Interviewer: What is the target?

Designer: A phage gp6-like head-tail connector protein from Carnobacteriaceae, possibly just one domain of it. The binder is a nanobody.

Interviewer: The target sequence is MNTNDLIAELLPKVKRHLRITWEYQDDEVKDMVEEGMAYFESIAGPCDFEQGLALTLLKDYCRYYWNGSVSFFEENYRHMLLNLQITNAKKRVER

The starting nanobody is QVQLQESGGGLVQAGGSLRLSCAASGNESDLNVLGWYRQAPGKEREFVAAISRLGTTDYADSVKGRFTISRDNAKNTVYLQMNSLKPEDTAVYYCASLISLYWGQGTQVTVSS

Predicted structure:
């Protein structure tokens, strides 16, 4: 699944999480989702954003970003971020 | 690019203690999460402990309560204090950068009964 198809799949999930029911900001929401995916991959390596911890964290990151509070995200989620980072590292070590 | 250099390994009797050190260098994002893996002969490399730049830690169940990970962000150095060592802790211990999965050369820890 290419990045654009994945973002299109994520869009309704993120909008529901943020309680966005309108469409005129869809491009802004998509840009935010793409930025969030890049952020998580920069700090945790390749992620599966279709499910699980990475999806949960992406949705919460987008909520912080949308509400202007993203500077607090890392501190508030430090334990979940560490769990993501360790889980991803373990997957790369396994053969 | 990340460089990791371990030190502090050696031979110790069961019940003893060792402190491992890892000097890390590289770009800041790759050094965000540092940790330790270990590999005993004939076994797969296994997770031991990790610490984030913010000081959040996690441990393998087999070492909880006996091992403590810490870091000095100013020096980019991570430490593993190993207490109450058991023969089962015998392994090569590798410092790791967990974001991009870089490894050091490893340091041997041998725990004799």
């Amino acid at each position: 699944m290419n990045t654009n198809d994945l973002i299109a799949e994520l869009l309704p999930k993120v909008k529901r999480h943020l309680r966005i029911t309108w469409e005129y900001q869809d491009d802004e929401v998509k840009d935010m989702v793409e930025e969030g995916m890049a952020y998580f991959e920069s700090i945790a390596g390749p992620c599966d954003f279709e499910q699980g911890l990475a999806l949960t964290l992406l949705k919460d990151y987008c909520r912080y970003y949308w509400n202007g509070s993203v500077s607090f995200f890392e501190e508030n989620y430090r334990h979940m971020l560490l769990n993501l980072q360790i889980t991803n590292a373990k997957k790369r070590v396994e053969r | 690019q990340v460089q990791l250099q371990e030190s502090g390994g050696g031979l110790v009797q069961a019940g003893g203690s060792l402190r491992l050190s890892c000097a890390a260098s590289g770009n800041e994002s790759d050094l965000n999460v540092l940790g330790w893996y270990r590999q005993a002969p004939g076994k797969e490399r296994e997770f031991v402990a990790a610490i984030s730049r913010l000081g959040t830690t996690d441990y393998a169940d087999s070492v909880k309560g006996r091992f403590t990970i810490s870091r000095d962000n100013a020096k980019n150095t991570v430490y593993l204090q190993m207490n109450s060592l058991k023969p089962e802790d015998t392994a090569v211990y590798y410092c790791a950068s967990l974001i991009s999965l870089y490894w050091g050369q490893g340091t041997q820890v041998t725990v004799s009964s």

Where do they meet?

Designer: Mostly on helices of the target, around S42 to G45 and from E74 to V93, where hydrophobic I43, L82, I86 and V93 lie among charged E74, R78 and R92. Both chains are numbered sequentially, without an antibody scheme. Every structure and outcome here comes from a prediction model, so real binding may differ.

Interviewer: Take the starting design as the incumbent. What do A50Q, T56S and L98I do to the nanobody?

Designer: They are predicted to destabilize the complex severely. In the incumbent, A50 and L98 both rest against target I86, while T56 meets target R78, H79 and L82. A longer, polar glutamine or a differently branched isoleucine might fit poorly beside I86, but this mutant has no reliable placement, so the cause stays open.

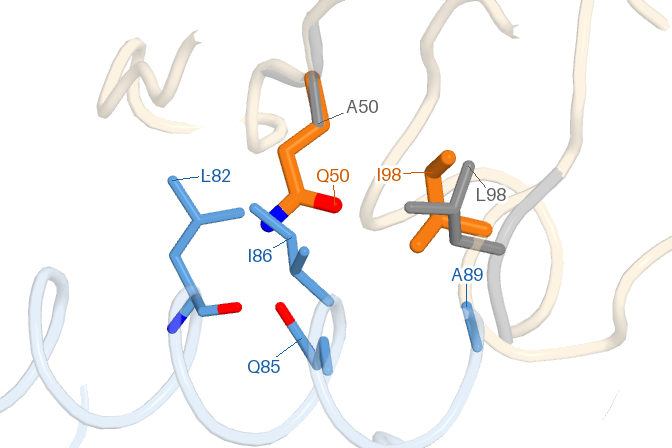
L98I and A50Q, overlaid on the incumbent's pose near target L82, Q85, I86 and A89, with old side chains gray, new ones orange and target residues blue. Dashes in these pictures mark polar contacts in a single prediction; the text counts only contacts that most of the models share.

Interviewer: What about N32Y, T56S and L101G?

Designer: Predicted affinity is lower. Tyrosine enlarges CDR1 residue 32, which only grazes the target. Serine removes a methyl group at 56, and glycine removes the CDR3 leucine lying against target R92 and V93. Lost packing is a plausible cost, though the docking is uncertain and the substitutions can't be separated.

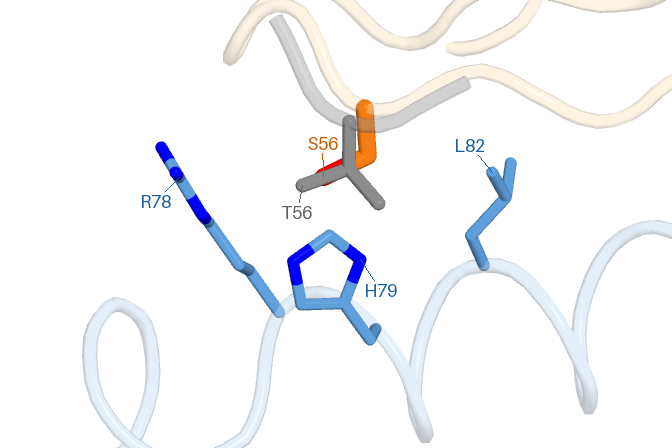
T56S with target R78, H79 and L82.

Interviewer: And V33H, L54D and T56Y?

Designer: These are predicted to weaken binding greatly, and the mutant's position on the target is unclear. Binder V33 and T56 both contact target L82, where rings may be too bulky. L54D also puts an acid where leucine brushes the target's acidic E74 and E75. Any of these could contribute.

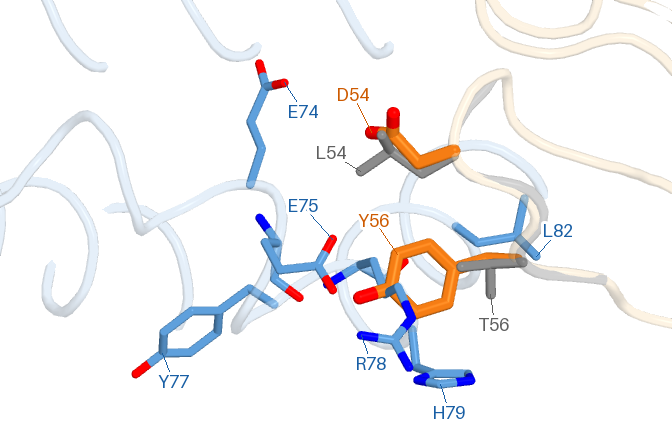
T56Y and L54D, overlaid on the incumbent's pose near target E74, E75, R78, H79 and L82.

Interviewer: How does a mutant with S29K, L54G and D58K fare?

Designer: It is predicted to destabilize the complex. Binder K58 keeps the aspartate's contact with target I86 and adds L82 and N83, while K29, like the serine, hardly reaches target S42. But G54 has no stable contact, and the binder's V33, Y37 and I99 lose their packing on target L82, V93 and Q85 respectively. Those scattered losses may outweigh the local gain.

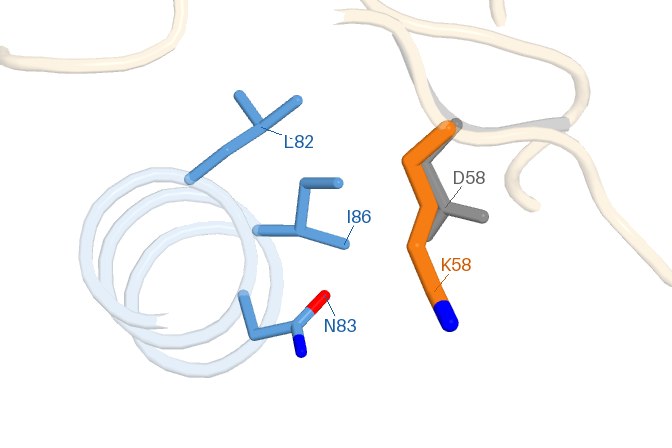
D58K with target L82, N83 and I86.

Interviewer: What happens with A50I, S52A and L54D, all in CDR2?

Designer: Predicted affinity is much lower, with no dependable binding arrangement. Isoleucine adds bulk where alanine already meets target I86, and S52A removes a hydroxyl near target L82. L54D again brings negative charge toward target E74 and E75. Repulsion would fit both mutants carrying it, but neither isolates it.

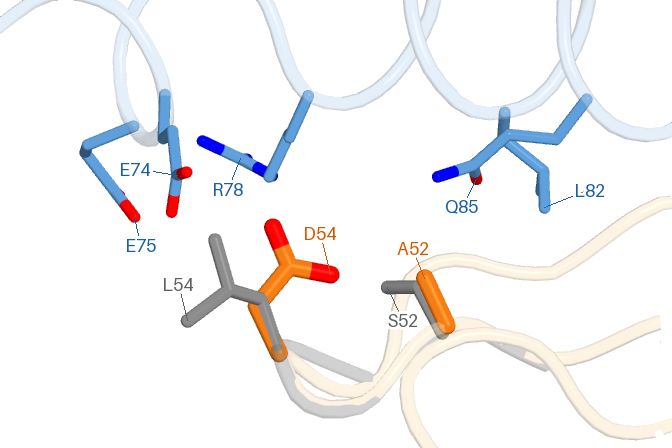
L54D and S52A, overlaid on the incumbent's pose near target E74, E75, R78, L82 and Q85.

Interviewer: And T56V alone?

Designer: Predicted affinity is essentially unchanged. Valine has nearly threonine's shape, with a methyl replacing the hydroxyl, and it sits against the same target R78, H79 and L82. The hydroxyl appears dispensable. The starting design remains the incumbent.

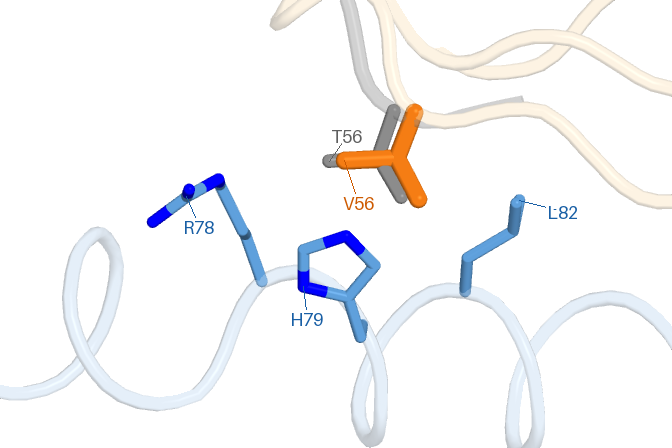
T56V with target R78, H79 and L82.

Interviewer: What does L101E do?

Designer: It is predicted to weaken binding. The glutamate stays against target R92 and forms a salt bridge with it, but loses the leucine's contact with target V93. An exposed ion pair competes with water, so it may not repay the loss of hydrophobic packing.

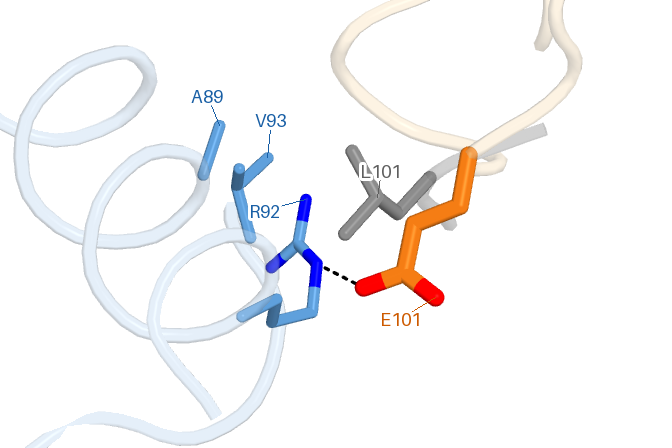
L101E with target A89, R92 and V93.

Interviewer: Suppose S29K, N32Y and D58K come together.

Designer: That is predicted to stabilize the complex greatly, and this mutant becomes the incumbent. Where the asparagine only skimmed target I43 and Q85, Y32 packs against both and against E74, to which it also hydrogen bonds. Binder K29 now rests on target S42, and K58 keeps its contact with target I86 while hydrogen bonding to N83.

The tyrosine is an attractive explanation, since its ring can cover nonpolar surface while its hydroxyl meets an acid. Still, all three substitutions appeared earlier in mutants with lower predicted affinity, so their company matters and none earns sole credit.

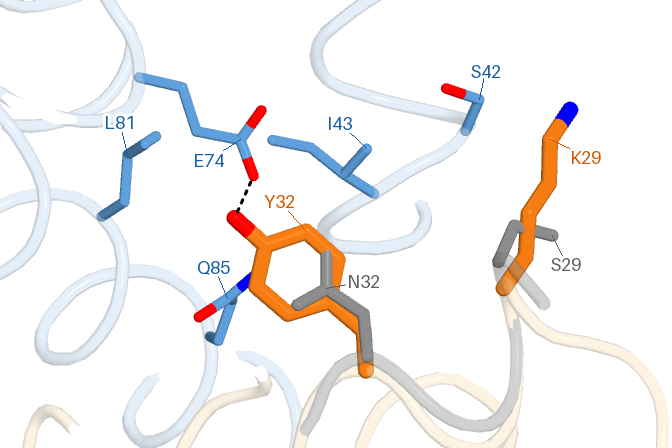
N32Y and S29K with target S42, I43, E74, L81 and Q85.

Interviewer: What does T56V do on this background?

Designer: Here it is predicted to strengthen binding, so it joins the incumbent. Its target neighbors are still R78, H79 and L82. A fully nonpolar side chain may suit the leucine and the arginine's carbon stem, but the contacts don't explain why the same substitution was neutral before.

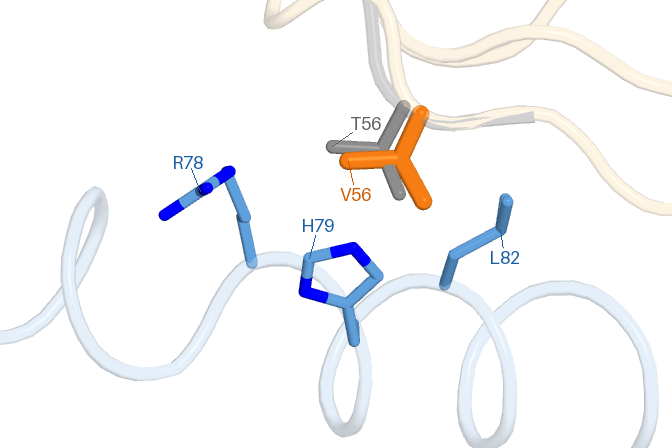
T56V beside target R78, H79 and L82.

Interviewer: How about K29S, K58E and I99V?

Designer: Predicted affinity is higher, and all three are carried forward. The restored S29 has only a faint contact with target S42, and E58 lies against target I86 as the lysine did. In CDR3, V99 gives up target Q85 but keeps I43, A44 and a backbone hydrogen bond to R92. Neither lysine seems essential, though the contacts offer no clear source for the gain.

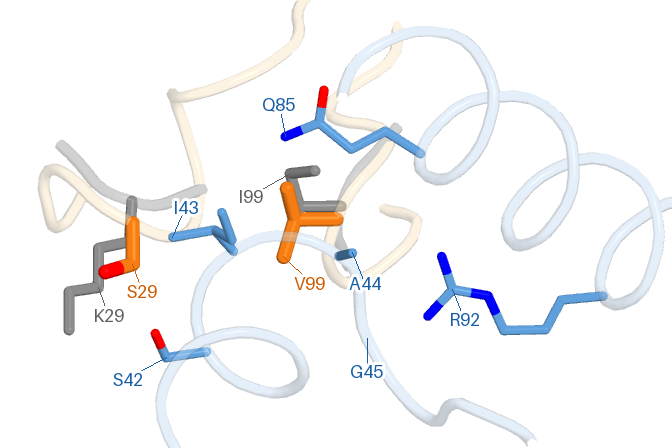
I99V and K29S with target S42, I43, A44, G45, Q85 and R92.

Interviewer: What follows from S29K, V56I and L101F?

Designer: The mutant is predicted to destabilize the complex sharply, and it can't be placed with confidence. K29 was accommodated in earlier incumbents, which casts more suspicion on the others. Isoleucine could crowd target R78, H79 and L82, or phenylalanine could fit badly against target R92 and V93.

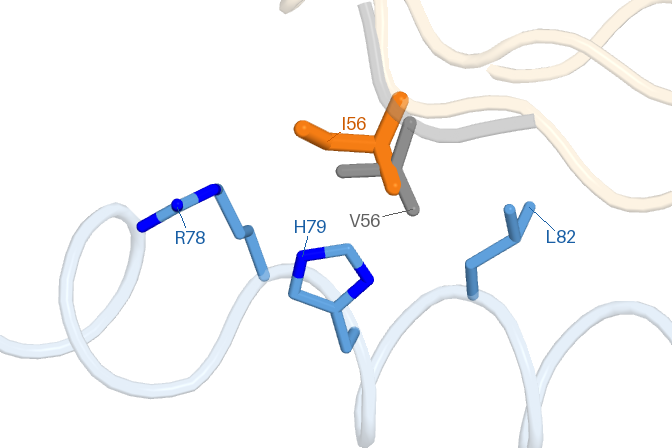
V56I with target R78, H79 and L82.

Interviewer: And Y32F, L98N and S100V?

Designer: They are predicted to weaken binding drastically. Phenylalanine lacks the hydroxyl that bonds to target E74, and asparagine puts a polar group where leucine covers target I86 and A89. Binder S100 has only a glancing contact with target R92. The first two look likelier causes, but with no trustworthy pose that remains an inference.

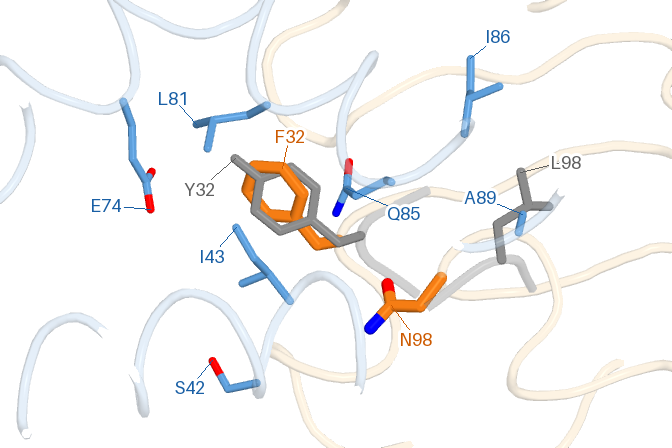
Y32F and L98N with target S42, I43, E74, L81, Q85, I86 and A89.

Interviewer: What about V99W by itself?

Designer: Predicted affinity is far lower. Valine nestles against target I43 and A44 while its backbone bonds to R92. The mutant's placement is uncertain, but since both valine and isoleucine fit here, tryptophan is probably too large.

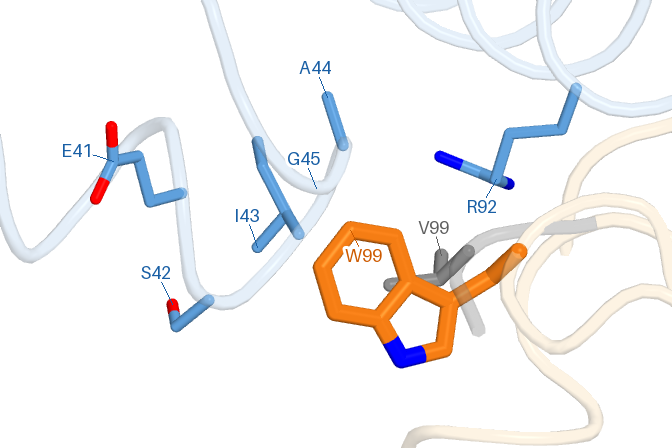
V99W with target E41, S42, I43, A44, G45 and R92.

Interviewer: And R53K?

Designer: It is predicted to leave binding about the same, and the incumbent keeps R53. That CDR2 arginine forms a salt bridge with target E74, which the lysine scarcely contacts. The bridge seems to contribute little, at least while a positive charge remains nearby.

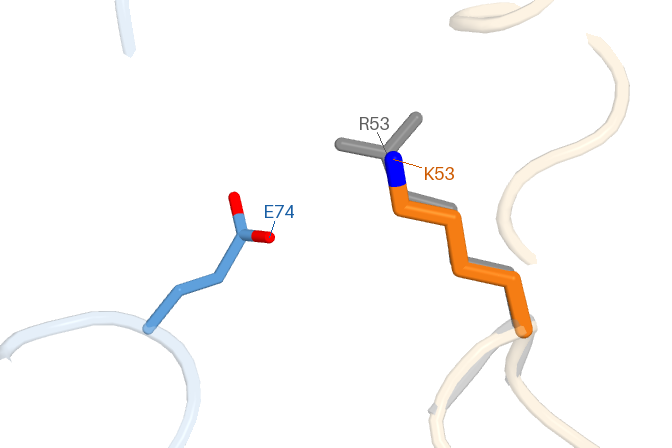
R53K with target E74.

Interviewer: What do S29I, Y32N and L98Y do?

Designer: They are predicted to destabilize the complex substantially. Binder N32 loses the tyrosine's packing and hydrogen bond, merely brushing target Q85. Y98 keeps target A89 and the backbone bond to R92 but loses I86, while I29 stays as peripheral as the serine. Binder L54 and V99 also lose packing on target E74 and A44 respectively. The changes at 32 and 98 probably both cost something, in unknown shares.

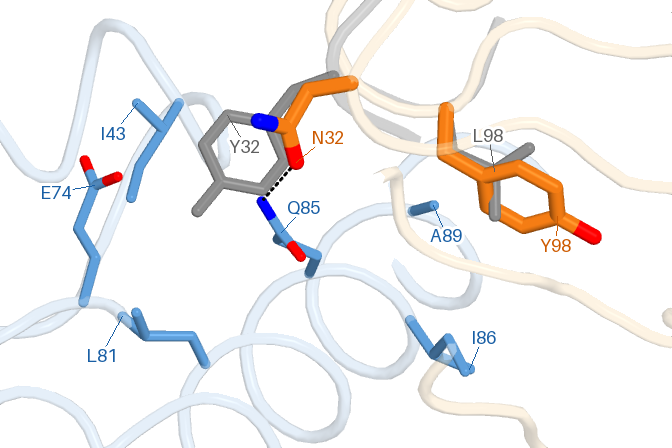
L98Y and Y32N with target I43, E74, L81, Q85, I86 and A89.

Interviewer: What is the effect of V99S?

Designer: It is predicted to weaken binding. Serine still touches target I43, hydrogen bonds to its backbone and makes a backbone-to-backbone bond with target G45. Binder S29 also settles onto target S42. However, residue 99 loses its packing on target A44 and its backbone bond to R92, and the new contacts apparently don't compensate.

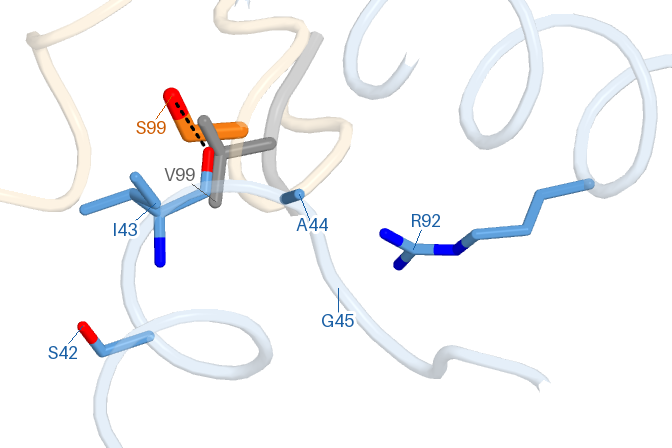
V99S with target S42, I43, A44, G45 and R92.

Interviewer: Which design comes out best overall?

Designer: The incumbent carrying N32Y, T56V, D58E and I99V relative to the start. Its predicted affinity is much higher than the starting design's, and its interface is modelled with confidence.

Its sequence is QVQLQESGGGLVQAGGSLRLSCAASGNESDLYVLGWYRQAPGKEREFVAAISRLGVTEYADSVKGRFTISRDNAKNTVYLQMNSLKPEDTAVYYCASLVSLYWGQGTQVTVSS

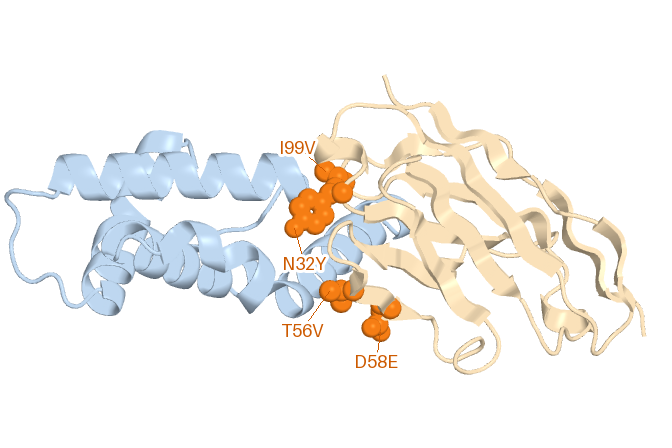
The whole final complex, with the target pale blue, the binder pale orange and side chains that differ from the start as orange spheres.

Interviewer: So what does this target want from a binder?

Designer: The predictions favor closely fitted hydrophobic side chains along the target's helical face. Binder V33 and V56 cover target L82, while F47, A50, E58 and L98 surround I86. The framework's Y37 and W103 join L101 on target V93, and the backbones of binder 98 and 99 hydrogen bond to target R92. At 32 they favor tyrosine, spanning target I43 and Q85 and bonding to E74, although that evidence comes from combined substitutions.

Single substitutions point to valine at 56, a modest aliphatic side chain over tryptophan or serine at 99, and leucine over glutamate at 101. Position 53 accepts arginine or lysine, and 29 and 58 seem flexible. More tentatively, the predictions argue against extra bulk at 33, 50, 56 and 101, replacing L98, and an acid at 54 near target E74 and E75. Trading hydrophobic packing for a new salt bridge or hydrogen bond is disfavored at both 99 and 101.